# Side-chain substitutions in a minibinder against a bacterial response regulatory domain

The target was a bacterial response regulatory domain-containing protein: MSESAILCVDDEVVILDSLKEQLKRKFGDRFIYEVAESADEAWEVIEELQQDEIQVIAIVSDWLMPGIKGDEFLIQIHQRFPQLITVMLTGQADEEAIERAKKQANLHACLHKPWTEQELTQIITSALD

The starting design was a 64-residue minibinder: SFPNPSRFARRARYVLKVILKKHPGASAAEVGRELMREQYEDTMSDLEREIARRRREGLPLPGQ

Predicted starting complex, target first:
């Protein structure tokens, strides 16, 4: 049985801290909680976790980040790790754009900013079933 | 397993950024205490996970 991690990706460290603390409050020591400030850093973190035999089971990623957009990142994640649970965090109101991203990246869910701890943890709980 | 040095260093840099962003007027001593507190909590969390894993798998506890 390998250890499992949840990875949060967002270029705003205060958002990352909020996501991490909310997940830690709900799930405690069941998971390792990792963060990344960009898609490039997220790939580095995934590689480091694999080297330590830690499986990333879920990613919560911001949609709009400088450089590689979050939907492109999550598409790459799905192509490489088809079973990995992906959740997109967005402030975007364009439902057609959101629906396209959900289908292309095979997202488990989309979480709108601002969000509540309960919304986040319920999404993750539903994915673990 | 214990994190490698690269992951530890990345985590420390991240925690420092969070502290400075949330407390922009904090003194070096205040920042240092908070950073050490966060690192202690992470270390204890990692240890608790490892102990739980060893109990599940019937392995000896660390340090014995």
């Amino acid at each position: 049985m390998s250890e499992s991690a949840i990875l949060c990706v967002d270029d705003e460290v205060v958002i990352l801290d909020s996501l991490k603390e909310q997940l830690k409050r709900k799930f405690g020591d069941r998971f390792i909680y990792e963060v990344a400030e960009s898609a490039d850093e997220a790939w580095e973190v995934i590689e480091e976790l694999q080297q330590d035999e830690i499986q990333v089971i879920a990613i919560v990623s911001d949609w709009l980040m400088p450089g590689i957009k979050g939907d492109e990142f999550l598409i790459q994640i799905h192509q490489r790790f088809p079973q990995l649970i992906t959740v997109m965090l967005t402030g975007q109101a364009d439902e057609e754009a959101i629906e396209r991203a959900k289908k292309q990246a095979n997202l488990h869910a989309c979480l709108h900013k601002p969000w509540t701890e309960q919304e986040l943890t319920q999404i993750i709980t539903s994915a673990l079933d | 397993s214990f994190p490698n040095p690269s992951r530890f260093a990345r985590r420390a840099r991240y925690v420092l950024k969070v502290i400075l962003k949330k407390h922009p007027g904090a003194s070096a001593a205040e920042v240092g205490r908070e950073l050490m507190r966060e690192q202690y909590e992470d270390t204890m969390s990692d240890l608790e996970r490892e102990i739980a894993r060893r109990r599940r798998e019937g392995l000896p506890l660390p340090g014995q």

The site on the target combined a hydrophobic patch (V13, V14, L16 and V35) with many acidic residues, including D17, D29, E34, E48 and D52, and the basic pair K20 and K24. The binder's first helix covered the patch, while its second lay beside target D29 and I32. All structures were computed, and every change in binding was predicted rather than measured. Each trial was made on, and compared with, the best design up to that point, termed the template.

## Trial 1. Y14I

Binder Y14, in the first helix, rested against target V13, L16 and V35 and hydrogen-bonded to the backbone of D17. Its replacement by isoleucine was predicted to be severely damaging, and was discarded. The variant could not be placed reliably on the target; a short, branched side chain probably could not fill the space occupied by the ring.

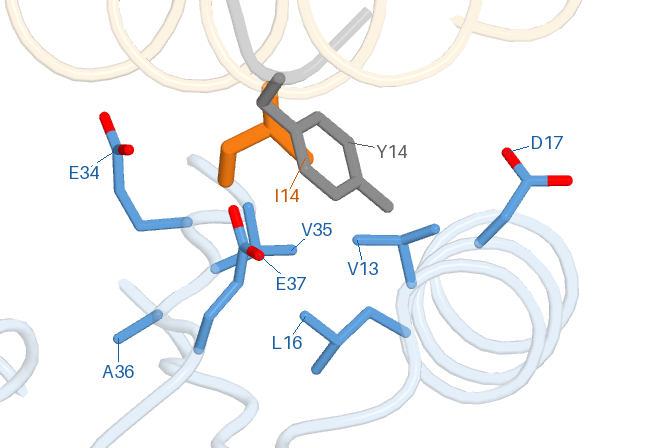
Y14I laid onto the template's pose near target V13, L16, D17 and V35, with the old side chain gray, the new one orange and target residues blue. The close-ups each come from a single predicted structure, whose polar contacts are dashed; a bond that most other predictions lack is treated as absent in the text.

## Trial 2. R49K

In the binder's second helix, lysine replaced R49, which lay against target D29 and I32. The variant was predicted to bind worse, so arginine stayed. No dependable binding geometry emerged, but the charge was conserved, suggesting that arginine's length or flat guanidinium group mattered.

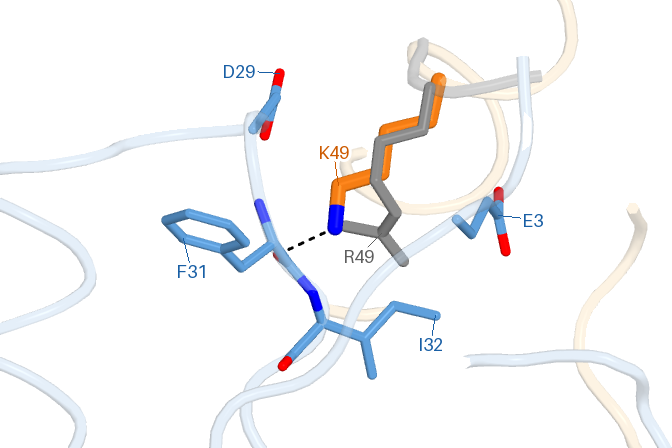
R49K beside target E3, D29, F31 and I32.

## Trial 3. Y14F

This substitution removed the hydroxyl linking binder Y14 to the backbone of target D17. Predicted affinity increased, and the variant became the template. F14 kept the contacts with target V13, L16 and V35 and also pressed against D17. The ring appeared to be the useful part, and the hydrogen bond may not have repaid the cost of burying a polar group.

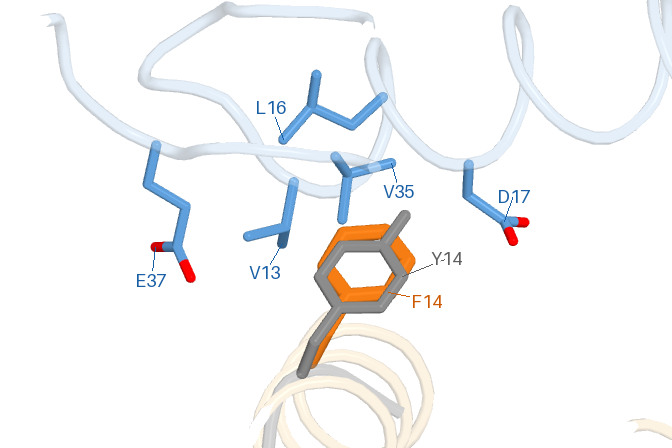
Y14F among target V13, L16, D17 and V35.

## Trial 4. R7M and K17R

In the first helix, binder R7 formed salt bridges with target E34 and D52, while binder K17 touched target V13 and paired with E37. Changing them to methionine and arginine was predicted to be tolerated, with no clear gain, and the template was kept. M7 lay against target E34 and E48, and R17 preserved the lysine's partners. The new packing may have offset the lost salt bridges, although the substitutions were not tested separately.

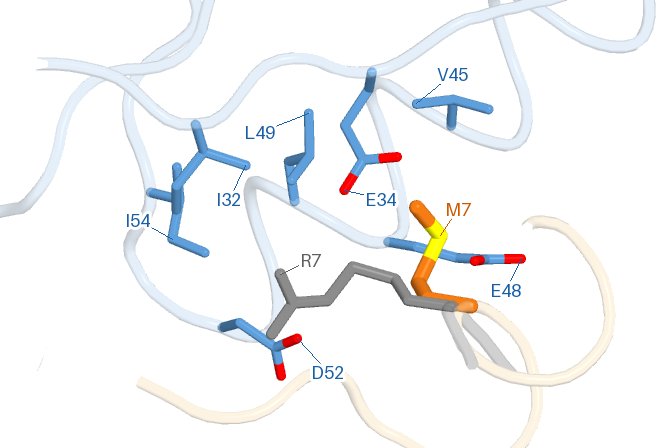
R7M near target E34, E48 and D52.

## Trial 5. E38R

Binder E38, in the second helix, had no persistent contact with the target. Reversing its charge was predicted to destabilize the complex greatly, and the template was unchanged. The variant had no reliable placement, and the contacts did not explain the loss.

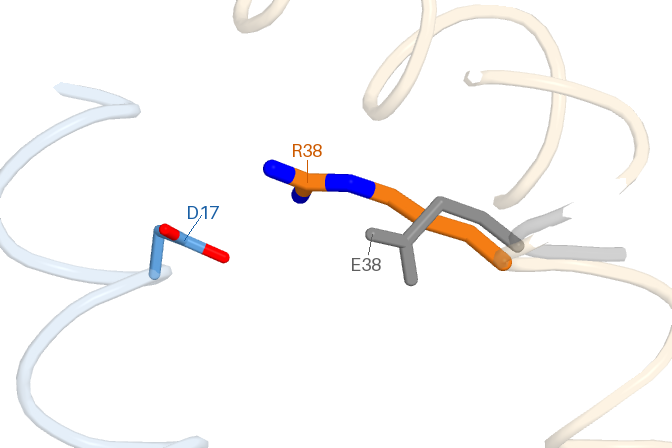
E38R laid onto the template's pose, with target D17.

## Trial 6. S6T, S45D and E48R

Binder S6, in the first helix, hydrogen-bonded to target E48. In the second helix, binder S45 hydrogen-bonded to target D29, and the binder's own E48 sat near that same negative charge. The triple variant was a better predicted binder and became the template.

T6 only grazed target E48, D45 paired with target K24 while remaining near D29, and R48 formed a salt bridge with target D29. Turning repulsion into attraction at position 48 was a plausible contribution, but no single substitution could be credited.

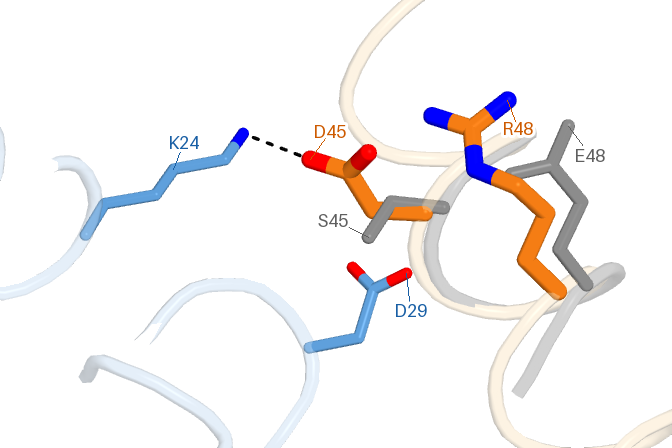
S45D and E48R beside target K24 and D29.

## Trial 7. S1D, R49M and R56F

Binder S1, at the chain's tip, made a backbone hydrogen bond to target D52. In the second helix, R49 leaned on target D29 and I32, and binder R56 had no lasting partner. Predicted affinity decreased sharply with the three substitutions, and none was kept. The binding mode was uncertain. Loss of R49 was a likely factor, given trial 2, although the other changes could have contributed.

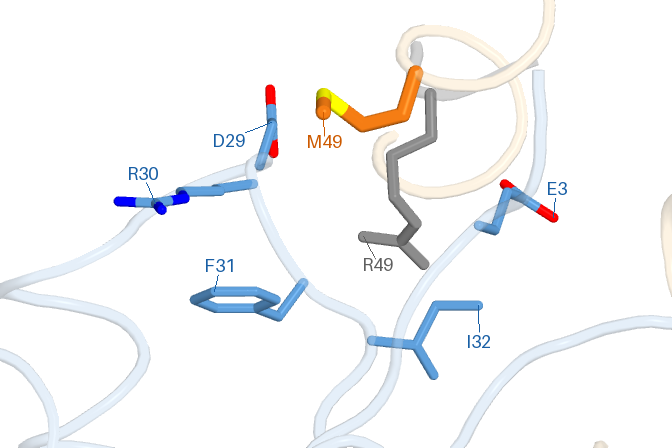
R49M laid onto the template's pose near target E3, D29, F31 and I32.

## Trial 8. R10E, K17R and R49Y

Binder R10, in the first helix, touched target V45 and paired with target E48. Binder K17 contacted target V13 and E37, and binder R49 met target D29 and I32. The variant was predicted to bind far worse and was set aside. No trustworthy complex was obtained. Glutamate at position 10 would probably repel its acidic neighbours, but this could not be separated from the loss of R49.

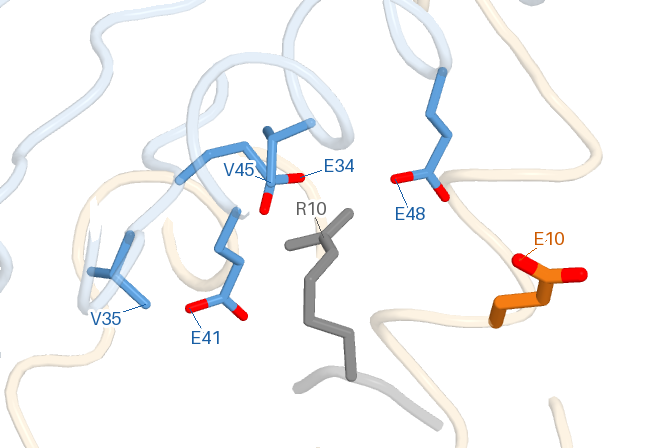
R10E superimposed on the template's pose near target E34, V45 and E48.

## Trial 9. R11Y and D45S

Binder R11, in the first helix, formed a salt bridge with target E34, and binder D45 formed one with target K24, close to D29. Substituting tyrosine and serine was predicted to be highly damaging, so the template stood. The variant's position on the target was unresolved; removing both charge pairs at once may have been responsible.

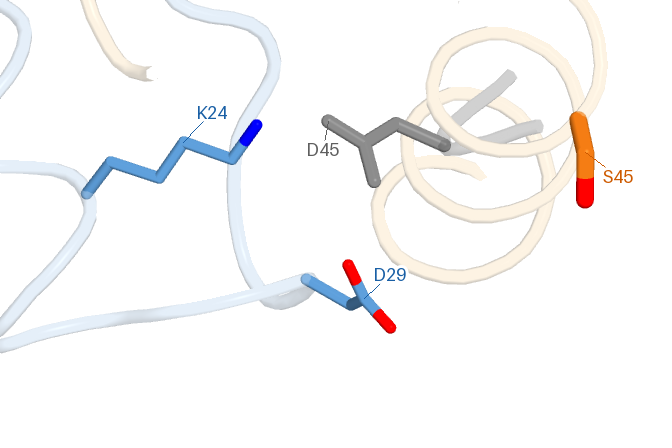
D45S laid onto the template's pose beside target K24 and D29.

## Trial 10. E38R and D45S

Arginine replaced binder E38, which lacked a regular partner, and serine replaced binder D45, which lay by target K24 and D29. Together they were predicted to stabilize the complex, and both entered the template.

R38 formed a salt bridge with target D17, and S45 regained its hydrogen bond to target D29. Elsewhere, binder R49 paired with target E3, while binder R11 approached the like-charged target K20. A better charge match to the acidic surface may have helped. However, each substitution had appeared in a much poorer predicted binder, and this variant differed from that of trial 5 only by S6T and E48R. Their effects therefore seemed to depend on the surrounding sequence.

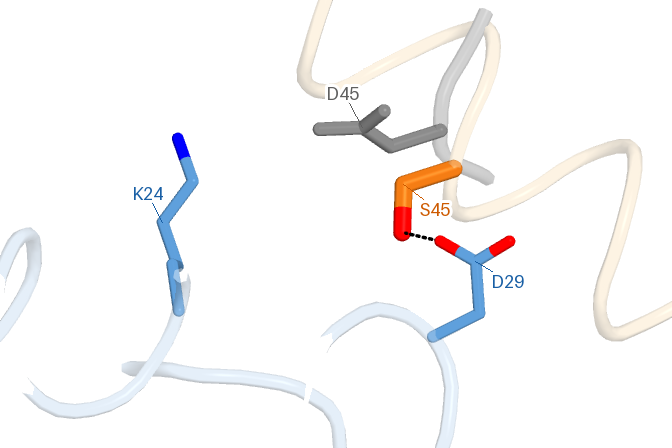
D45S beside target K24 and D29.

## Trial 11. E57G

Binder E57, late in the second helix, only brushed target M1. With glycine there, predicted affinity was essentially unchanged, and the substitution was not adopted. G57 made no sustained contact, consistent with a position at the margin of the interface.

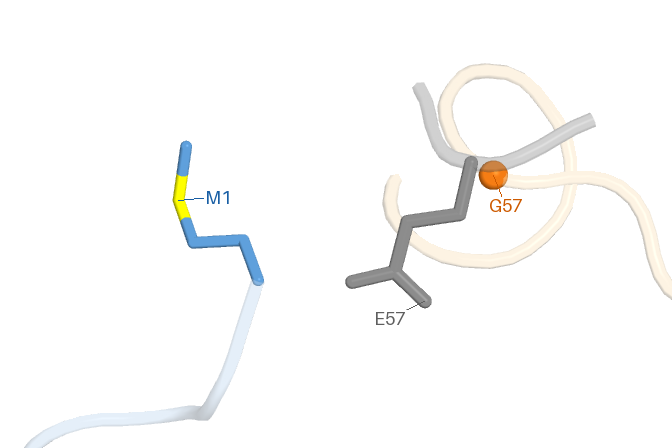
E57G near target M1.

## Trial 12. R11T and D42E

Binder R11 paired with target E34 near K20, while binder D42, in the second helix, bridged target K20 and K24. The double variant was a much poorer predicted binder and was dropped. It could not be positioned with confidence. As in trial 9, loss of R11 was a candidate cause, but the longer glutamate might also have fitted the lysine pair poorly.

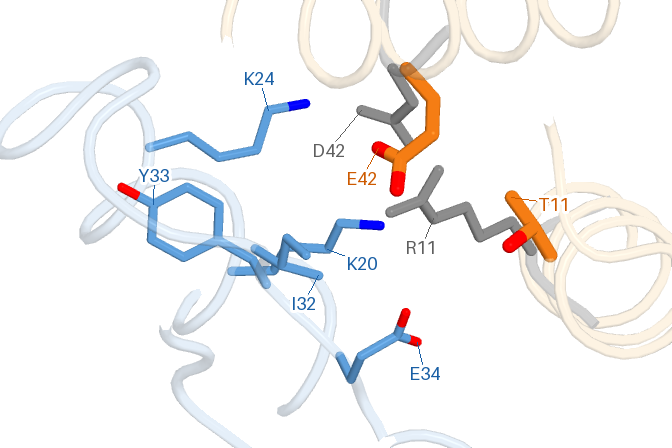
R11T and D42E laid onto the template's pose near target K20, K24 and E34.

## Trial 13. R10N

In this template, binder R10 formed salt bridges with target E34 and E48 and rested on V45. Asparagine was predicted to destabilize the complex severely, and arginine was retained. No credible arrangement was found. A short, neutral side chain presumably offered neither the reach nor the charge for this acidic region, in agreement with trial 8.

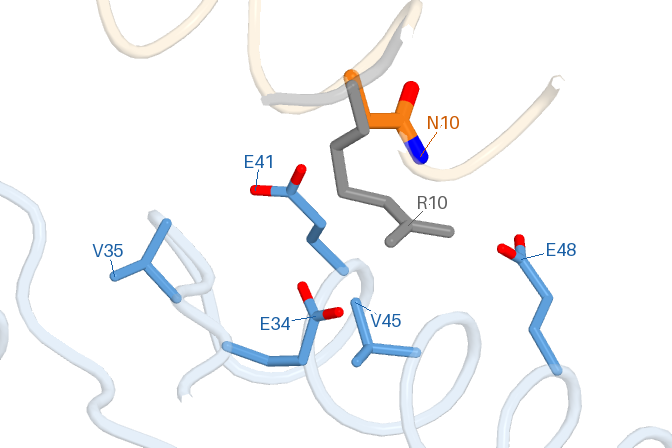
R10N superimposed on the template's pose near target E34, V45 and E48.

## Trial 14. F14M and D42Y

Binder F14 sat among target V13, L16, D17 and V35, and binder D42 paired with target K20 and K24. Predicted affinity decreased steeply on changing them to methionine and tyrosine, and neither was carried forward. The new contacts could not be determined. Loss of the ring at 14, the charge at 42, or both could have accounted for the result.

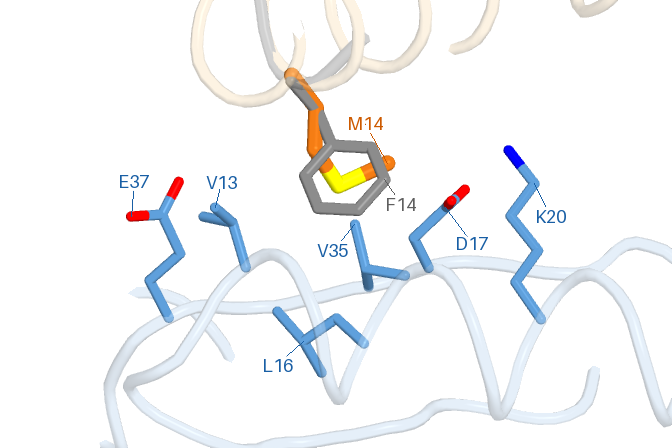
F14M laid onto the template's pose among target V13, L16, D17 and V35.

## Trial 15. K22L

Binder K22, in the first helix, touched target V14 and formed a salt bridge with D17. Leucine was predicted to be tolerated but did not displace the template. L22 kept only the contact with target V14, suggesting that this salt bridge contributed little.

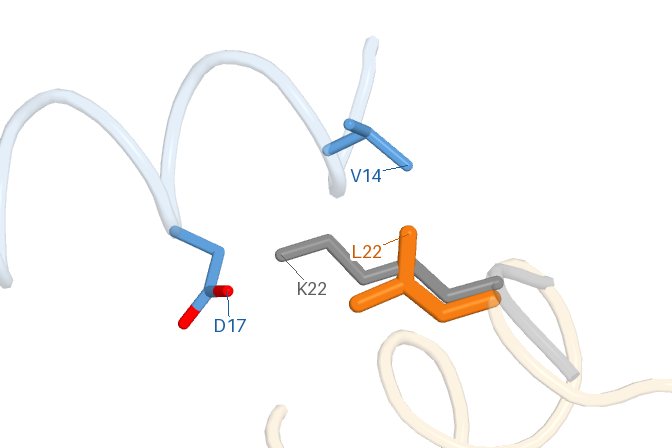
K22L beside target V14 and D17.

## Trial 16. S45F, R48K and E50I

In the second helix, binder S45 and R48 engaged target D29 through a hydrogen bond and a salt bridge, while binder E50 lay near the like-charged target E3. The triple variant was predicted to bind worse and was not retained.

F45 settled against target K24, G28 and Y33, but binder K48 and I50 made no consistent contacts. Binder S1 and R53 gained contacts near the target's N-terminus, whereas binder R7 lost its packing against target E34, binder D42 its bridge to target K20, and binder R49 its hydrogen bond to target F31. The gains apparently did not offset these losses and those at target D29.

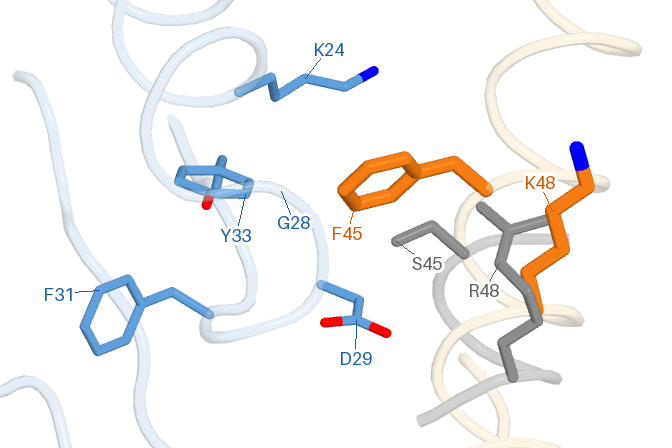
S45F and R48K near target K24, G28, D29 and Y33.

## The final design and the target's preferences

The best design overall came from trial 10: SFPNPTRFARRARFVLKVILKKHPGASAAEVGRELMRRQYEDTMSDLRREIARRRREGLPLPGQ

It differed from the start by S6T, Y14F, E38R and E48R, and was predicted to bind far better, with a confidently modelled interface.

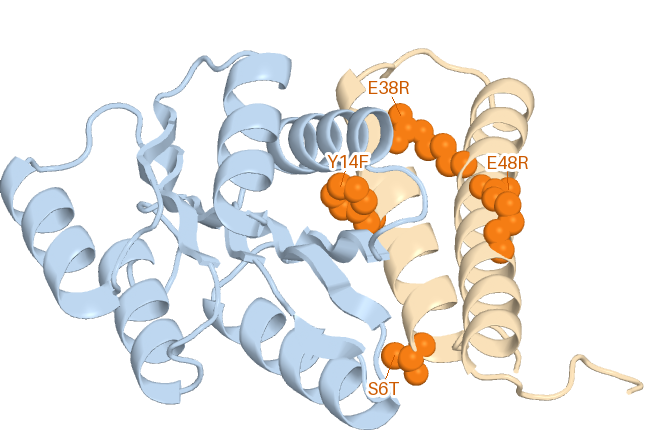
The final complex, with the target pale blue, the binder pale orange and side chains that differ from the start as orange spheres.

The predictions favored an aromatic ring at binder position 14, against target V13, L16 and V35, with phenylalanine ahead of tyrosine and isoleucine far behind. They also favored arginine at position 10, reaching target E34 and E48, and at position 49, beside target E3, D29, F31 and I32, where even lysine fell short.

Evidence from combined substitutions was less direct. It supported binder R11 facing target E34, binder D42 facing target K20 and K24, and binder S45 and R48 around target D29. Arginine at 38, opposite target D17, was favored only in a binder that also carried T6 and R48. Binder positions 7, 17, 22 and 57 allowed some variation.

Overall, the predictions favored a ring on the hydrophobic patch, flanked by long basic side chains for the target's acids and an aspartate for its lysine pair. They argued against removing that ring, shortening or neutralizing the key arginines, and trading the polar contacts around target D29 for hydrophobic bulk.